Side-chain preferences of a nanobody modelled against a YceI family protein

The target is a YceI family protein from Dyadobacter, or possibly one domain of it: MLAFCMLPFSCIKDHKVEHFIIDKSASAMEWKGYLKDGSGNNGTIKVTGRLFAAEPGMITGGQISFPLSSLININLPTDELKQQLIHHLQSRDFFDMATYPHIRFDIISMVPDKDISHTYHVAGELIMLGKSNPVSFPVKIKLQGERLEVTGETGIDRTLWGMNYASDESAPDGMYVKPGIDVQFKVVALRKVH

The starting nanobody, numbered sequentially like the target and not by an antibody scheme, is: QVQLQESGGGLVQAGGSLRLSCTYSGQTSSIYLMGWFRQAPGKERETVATIKLSDGSTQYADAVKGRFTISRDNAKDTVYLEMNSLKPEDTAVYYCASWRSVGRSFFQDNWGQGTQVTVSS

A model of the two together, with the target as the first chain:
């Protein structure tokens, strides 16, 4: 049995982990933050990294990075206000880009939904401000040839990472921003060619 | 949330003048900025003018500089857009909008329902 185990064990039916490289230009994550009454701001951040698959369409893991230098605001009315918001989000009050230039998400598992086709439940570790917390959410996965597309949405509570600026709900309205951040995303990744 | 009500739209000949009003009410204590925006058919909504409520400072789109004036009446909780030397390309639905401050951050608050301005040639 080990008699056919050559240098790389290539005689064994060993499924190599396939890498899919995230296409930054075709991928997007939209973020939304809110005040108490539902008013808010929205924008985007770039998505980079890779996904790991055991077989076509079976994602087993991933290492995803969101460069904070790529934060963009959409809805504010002037470039000056957009820049002021983005600089504030990059500051120590929020993401502290000077210390932590990237948000990271490490995928631990992907479990198929028993009732909804092409739907999977992702579980992973979200790393912000140097702290790791578990998150899970549903996604839809579509594989066409070399192209893998993952879409979904979820919410996160920024205070779980110690991002506490303006997080006291009992404060006056001018000093409160909801802890909940909604995200919506499309991740496109291309099979790595050897 | 701030409630916004526009008025003063209508039909005017090119070269004419019109004054829009936007009355605001509700949770107004944190309003940082008010503005006028417009959307012509088939086009995206664009900024026309903004005014900071704290100090009255203003900004204008290049297309309206020297022709339009934004102002505020603190006693009436009203922002105005005085439009002079109107051109057919100023034809649009004009919207009032507000932004609130939360510490150092700014958030879109609300939009008005819009008022039609039509400039005939």
């Amino acid at each position: 049995m080990l008699a056919f185990c050559m240098l790389p064990f290539s005689c064994i039916k060993d499924h190599k982990v396939e890498h899919f490289i995230i296409d930054k230009s075709a991928s997007a994550m939209e973020w939304k933050g809110y005040l108490k009454d539902g008013s808010g701001n929205n924008g985007t951040i770039k998505v980079t990294g890779r996904l790991f698959a055991a077989e076509p369409g079976m994602i087993t893991g991933g290492q995803i990075s969101f460069p904070l230098s790529s934060l963009i605001n959409i809805n504010l009315p002037t470039d000056e206000l957009k820049q002021q918001l983005i600089h504030h989000l990059q500051s120590r009050d929020f993401f502290d880009m000077a210390t932590y230039p990237h948000i990271r998400f490490d995928i631990i598992s992907m479990v198929p939904d028993k009732d909804i086709s092409h739907t999977y439940h992702v579980a992973g570790e979200l790393i912000m401000l140097g702290k790791s917390n578990p998150v899970s959410f549903p996604v839809k996965i579509k594989l066409q040839g070399e192209r893998l597309e993952v879409t979904g949405e979820t919410g996160i509570d920024r205070t779980l990472w110690g991002m506490n600026y303006a997080s006291d709900e009992s404060a006056p309205d001018g000093m409160y921003v909801k802890p909940g951040i909604d995200v919506q995303f499309k991740v496109v990744a291309l099979r790595k060619v050897h | 949330q701030v409630q916004l009500q526009e008025s003063g739209g209508g039909l005017v000949q090119a070269g004419g003048s019109l004054r829009l009003s936007c009355t605001y009410s509700g949770q107004t204590s944190s309003i940082y900025l008010m503005g006028w925006f417009r959307q012509a058919p088939g086009k995206e909504r664009e900024t026309v003018a903004t005014i900071k409520l704290s100090d009255g400072s203003t900004q204008y789109a290049d297309a309206v500089k020297g022709r339009f004036t934004i102002s505020r009446d603190n006693a009436k909780d009203t922002v105005y857009l005085e439009m002079n030397s109107l051109k057919p390309e100023d034809t649009a639905v004009y919207y009032c909008a507000s932004w609130r401050s939360v510490g150092r951050s700014f958030f879109q608050d609300n939009w008005g329902q819009g008022t039609q301005v039509t400039v005939s040639s």

All structures and outcomes here are computed predictions, and none comes from an experiment.

Predicted affinity for the D109S variant stays about the same. The mutation removes a negative charge from the binder's CDR3, but neither design settles into a reliable pose, so there are no contacts to compare.

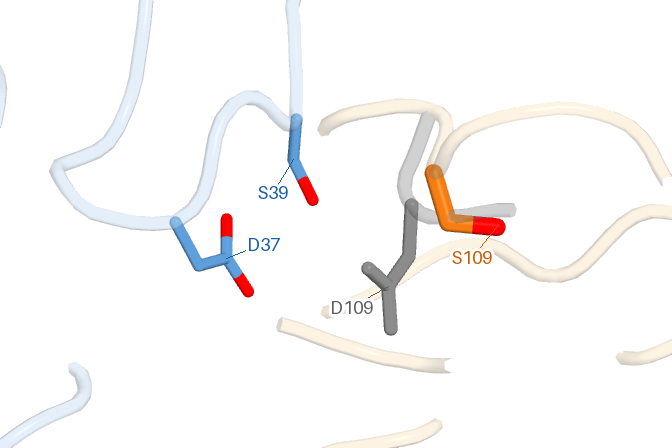
D109S near target D37 and S39, with the old side chain in gray, the new one in orange and target residues in blue. Each close-up shows one of several predicted models, with close polar atoms joined by dashes; only those that persist from model to model count as bonds in the text.

The S101A variant probably binds about as strongly as the starting design. Removing this CDR3 hydroxyl leaves the binder's placement just as uncertain, and the starting sequence is kept.

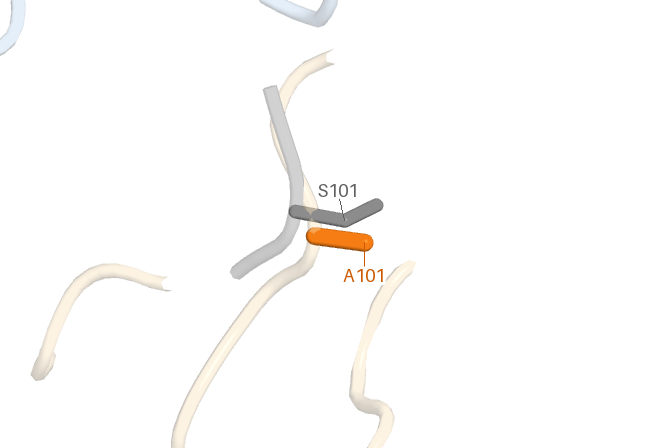
S101A, with no target residue near enough to be drawn.

If W99Y is engineered into CDR3, the target is predicted to find the binder a far tighter partner. A defined pose appears, with the tyrosine resting against L76 and P77 in a target loop. Aromatic rings pair well with leucine and proline, and this one may fit where the bulkier tryptophan does not. The variant becomes the current lead.

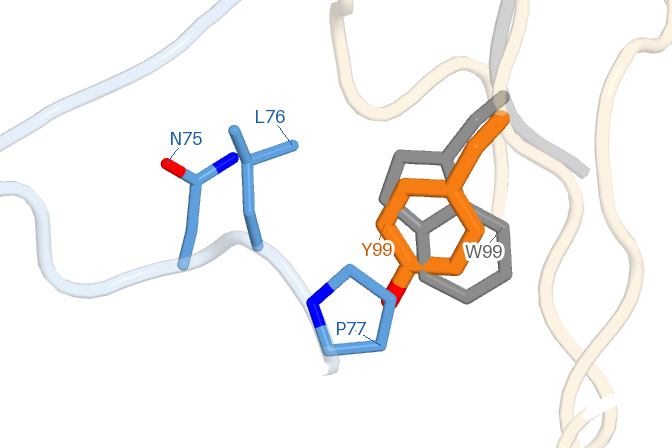
W99Y beside target N75, L76 and P77.

Predicted affinity for the R100Y+F106S variant, with two CDR3 mutations, falls sharply. In the current lead, R100 lies against target L35 and forms a salt bridge with target D37, whereas tyrosine makes no lasting contact. Binder F106 hydrogen-bonds through its backbone to target N41 and packs against target L76, L81 and Q84, whereas serine only grazes target L35. The pose shifts, and the lost charge pair and lost nonpolar surface may both contribute.

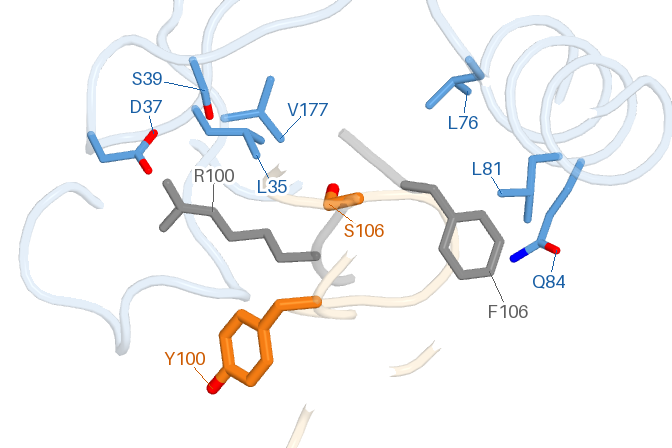
R100Y+F106S among target L35, D37, L76, L81 and Q84.

The F106R+F107R variant probably binds much less strongly, and no reliable pose remains. In the current lead, CDR3 residue F107 covers target L35, G40, N41 and V177, while F106 meets the target's leucines. Two positive charges are likely a poor replacement for rings on this largely nonpolar surface.

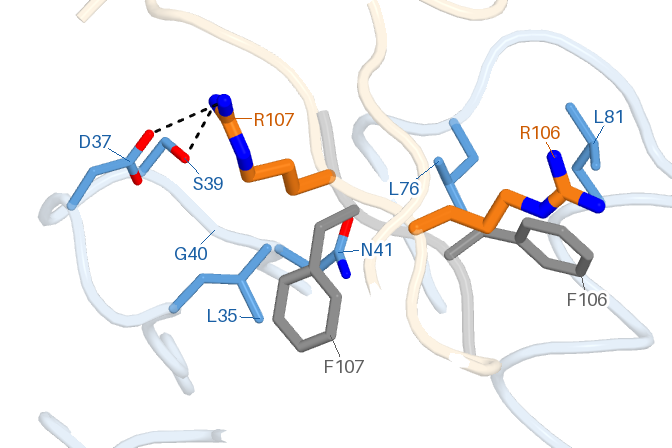
F106R+F107R with target L35, G40, N41, L76 and L81.

If D109S is introduced into the current lead, the target is expected to find it an essentially unchanged partner. The aspartate hydrogen-bonds to target S39 but sits near the like charge of target D37, while serine only brushes S39. Relief of repulsion may offset the lost bonds, although binder R104 also changes partners. The mutation is not retained.

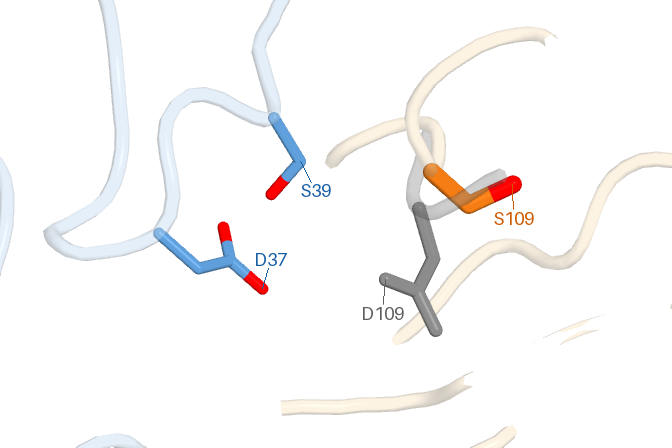
D109S beside target D37 and S39.

Predicted affinity for the Y32E+L53F variant rises sharply. Y32, in CDR1, only skims target L81, and neither its replacement nor either residue at CDR2 position 53 holds a steady contact. Elsewhere, binder T47 gains packing on target P77, and binder R104 gains hydrogen bonds to target Q84 and S91, while a few other contacts disappear. The effect appears indirect and cannot be assigned to either mutation. Both enter the current lead.

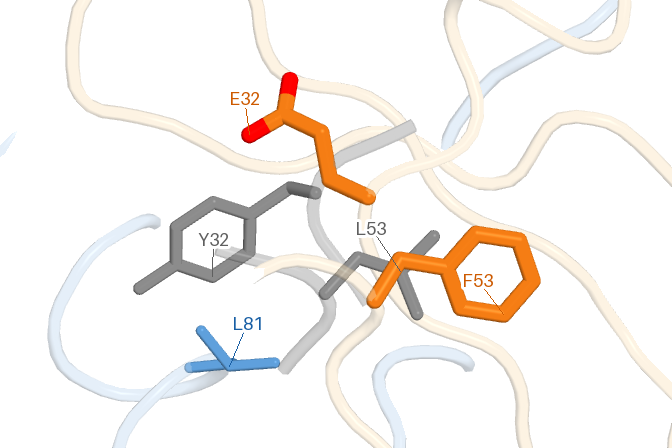
Y32E+L53F with target L81.

The Q27H variant probably binds as strongly as the current lead. This CDR1 glutamine scarcely reaches target D173, and histidine makes no persistent contact, which suggests a peripheral position. Glutamine stays.

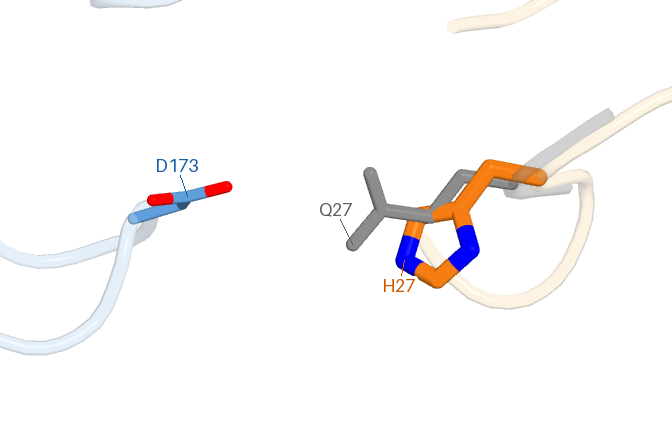
Q27H near target D173.

If L33V+F107R is engineered into the binder, the target should, by prediction, find it a looser partner. Valine in CDR1 keeps the leucine's contact with target P77. The arginine, however, leaves the phenylalanine's site to pack on target L76 and hydrogen-bond to target N41 and Q84. The pose shifts and binder T47 loses its hold on target P77. A charge may be unwelcome at the original site, though the two mutations are not separated.

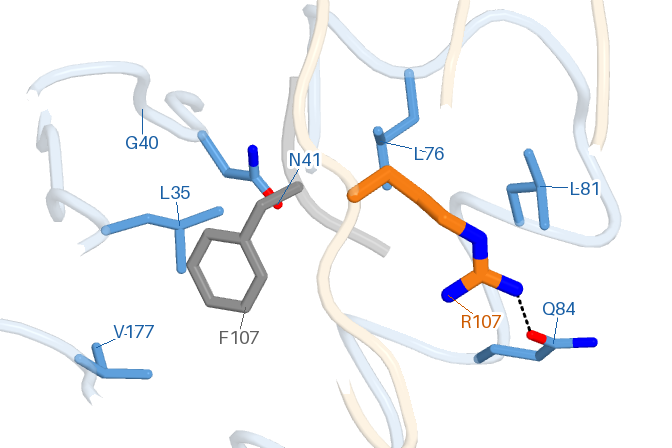
F107R with target L35, G40, N41, L76, Q84 and V177.

Predicted affinity for the L33M+S105L variant goes down. Methionine touches target L81 in place of P77. In CDR3, leucine trades the serine's hydrogen bond to target H88 for packing against target L85, H88 and F94, and binder R104 loses its bond to target S91. The added nonpolar contact may not repay the lost polar bonds, although the methionine could also be responsible.

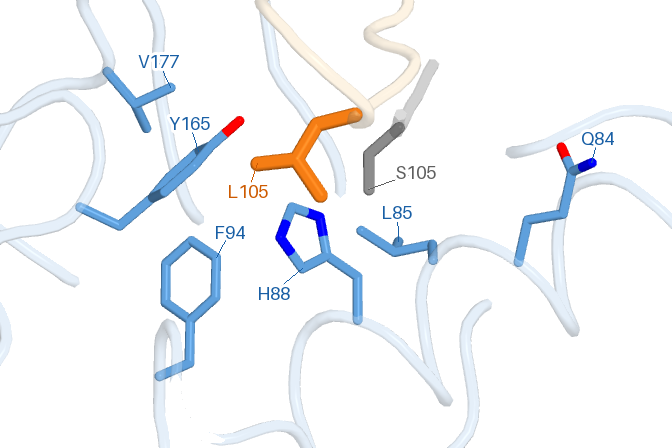
S105L among target L85, H88 and F94.

The Y99L+R104N variant probably binds far less strongly, and its placement becomes uncertain. It gives up the ring that lies on target L76 and P77, along with the CDR3 arginine that packs on target H88 and hydrogen-bonds to target S91 and, through its backbone, Q84. Asparagine may be too short to span these residues, but either mutation could account for the loss.

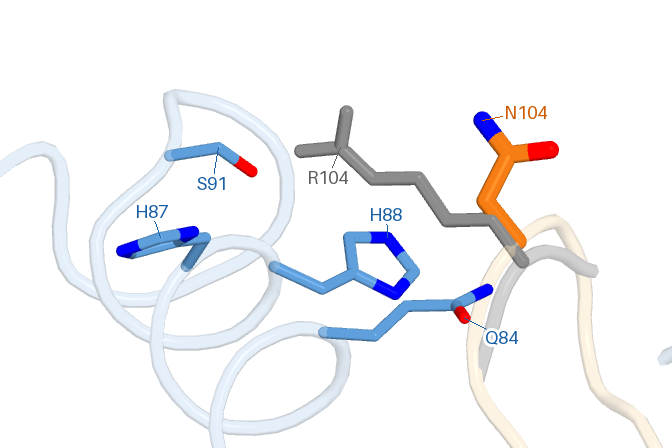
R104N beside target Q84, H87, H88 and S91.

If R100W+F106L is built into the binder, the target is predicted to find it a much looser partner. Leucine preserves the phenylalanine's backbone bond to target N41 and its packing on target L81. Tryptophan lies against target D173, abandoning the arginine's contact with target L35 and salt bridge to target D37. This points to position 100 as the likelier cause, though it is not changed alone.

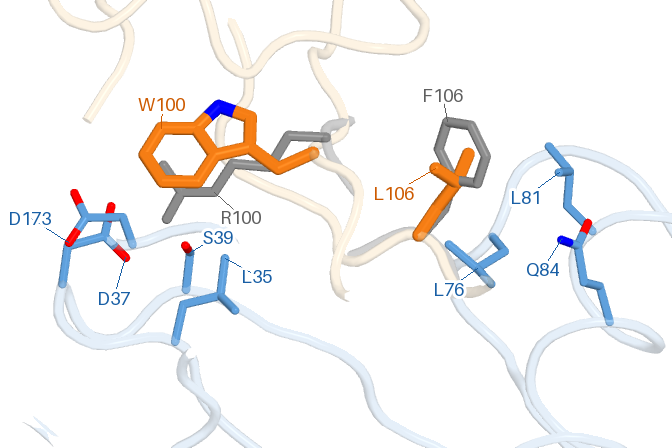
R100W+F106L with target L35, D37, L81 and D173.

Predicted affinity for the F107H variant declines. Histidine still meets target L35 and N41 and adds a hydrogen bond to N41, but it loses the phenylalanine's packing on target G40 and V177. Binder R100 also slips off target L35. This single mutation suggests that nonpolar coverage is worth more here than an extra polar bond.

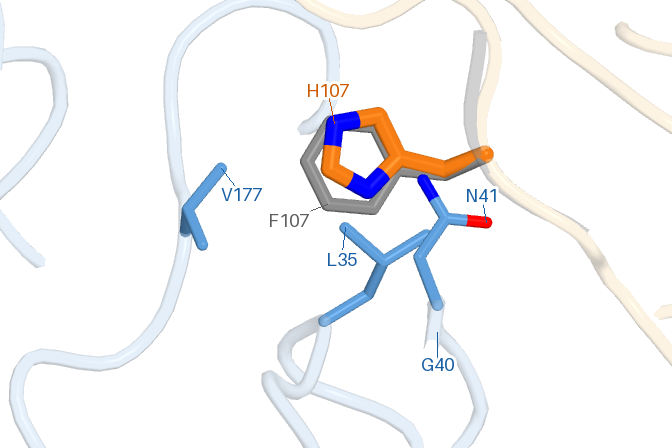
F107H with target L35, G40, N41 and V177.

The L33W+Y99L variant probably binds much more weakly, and no dependable pose is found. Both original residues rest on target P77, with Y99 also reaching target L76. Tryptophan may crowd this loop, or leucine may fail to replace the ring. The latter would agree with the earlier variant containing Y99L.

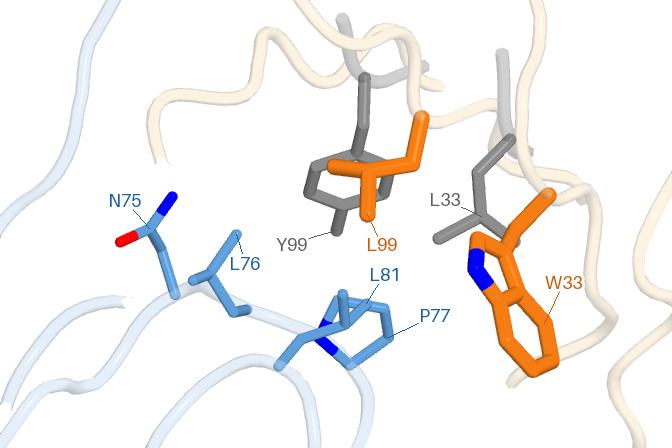
L33W+Y99L around target N75, L76, P77 and L81.

If F106Y+F107V is engineered into the binder, the target is expected to find it a nearly unchanged partner. Tyrosine keeps the contacts with target N41 and L81. Valine retains target L35 and G40 and adds S39, though it no longer reaches N41 or V177. In this pairing at least, a smaller nonpolar residue seems adequate at 107. The current lead keeps both phenylalanines.

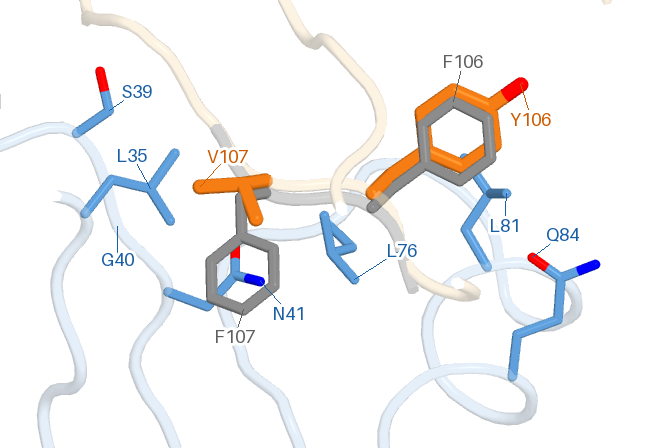
F106Y+F107V with target L35, S39, G40, N41 and L81.

Predicted affinity for the D109S variant, now made alongside W99Y+Y32E+L53F, goes up. The aspartate's backbone hydrogen bond to target S39 gives way to a glancing contact, and binder Q108 loses a backbone bond to target N41. These losses do not explain the gain, and the two earlier neutral results suggest that it depends on the surrounding sequence. D109S joins the current lead.

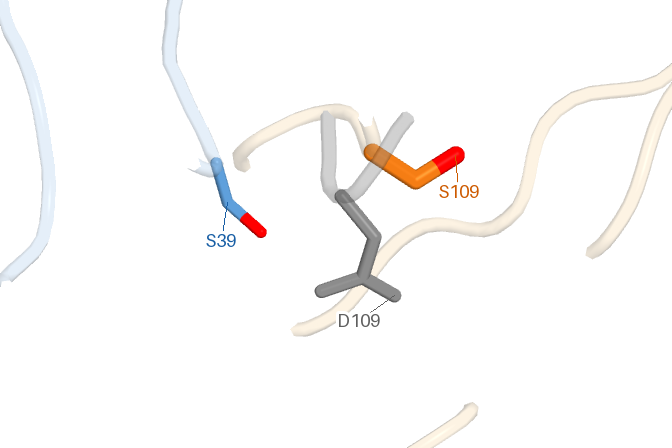
D109S next to target S39.

The Y99Q variant probably binds far less strongly. Glutamine is polar but has no flat ring to lay against target L76 and P77, and the model no longer places the binder reliably. Because the mutation stands alone, it ties the pose directly to position 99.

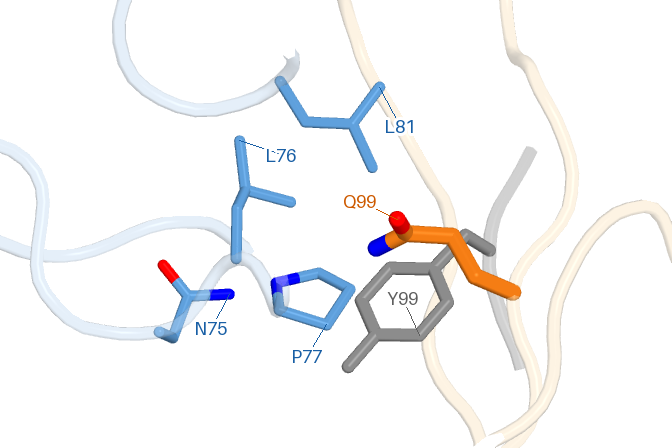
Y99Q beside target N75, L76, P77 and L81.

If S105G is introduced, the target is predicted to find the binder a far looser partner. The serine's hydrogen bond to target H88 vanishes, and glycine makes only faint contact with target L76, Q84 and L85. The pose shifts, pulling binder T47 off target P77 and binder R100 off target L35. Glycine may make the loop too flexible, but the loss of the same bond with leucine suggests that the hydroxyl itself matters.

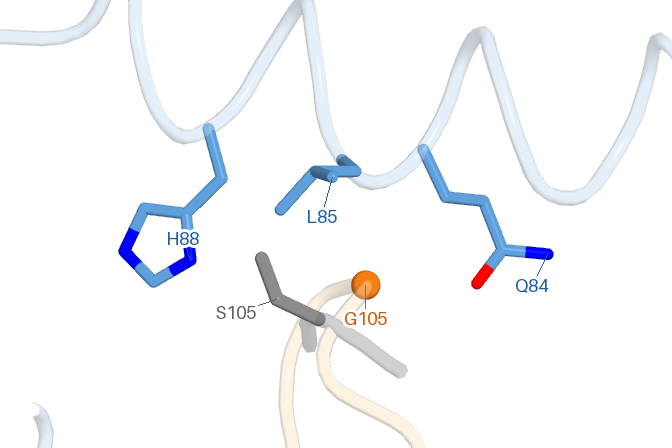
S105G with target Q84, L85 and H88.

The best design overall carries Y32E+L53F+W99Y+D109S. It has a confidently modelled interface and is predicted to bind far more strongly than the starting design. Its sequence is: QVQLQESGGGLVQAGGSLRLSCTYSGQTSSIELMGWFRQAPGKERETVATIKFSDGSTQYADAVKGRFTISRDNAKDTVYLEMNSLKPEDTAVYYCASYRSVGRSFFQSNWGQGTQVTVSS

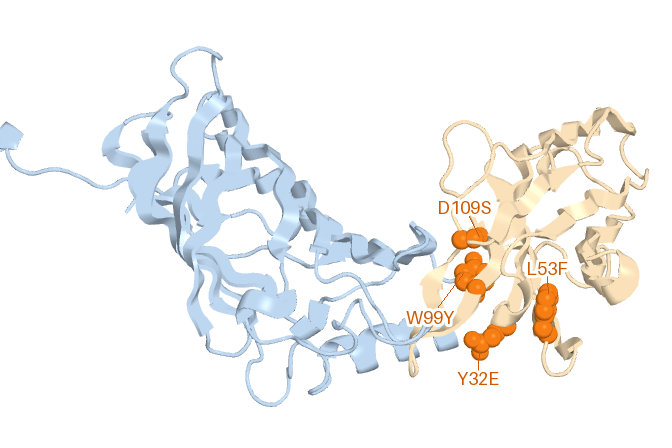
The final complex, with the target in pale blue, the binder in pale orange and side chains that differ from the start as orange spheres.

The predictions favor a binder whose CDR3 carries most of the interface. Target L76 and P77 call for tyrosine at binder position 99, with binder F37, T47 and T50 also surrounding the proline. The target surface around L35, G40 and V177 favors nonpolar side chains, supplied by binder V102 and F107, and target L81 takes a large hydrophobic residue at binder position 106. Phenylalanine serves at both 106 and 107, and the tyrosine and valine pair does about as well.

Around this core, the predictions favor arginine at binder position 100 to pair with target D37, and serine at 105 to hydrogen-bond with target H88. Binder R104 bridges target Q84, H88 and S91, though its contribution is not isolated. E32 with F53, and then S109, help for reasons the contacts leave unclear. The changes to avoid are tryptophan, leucine or glutamine at 99, polar or charged residues at 106 and 107, aromatic replacements for R100, and loss of the hydroxyl at 105, bearing in mind that several of these are seen only in double mutants.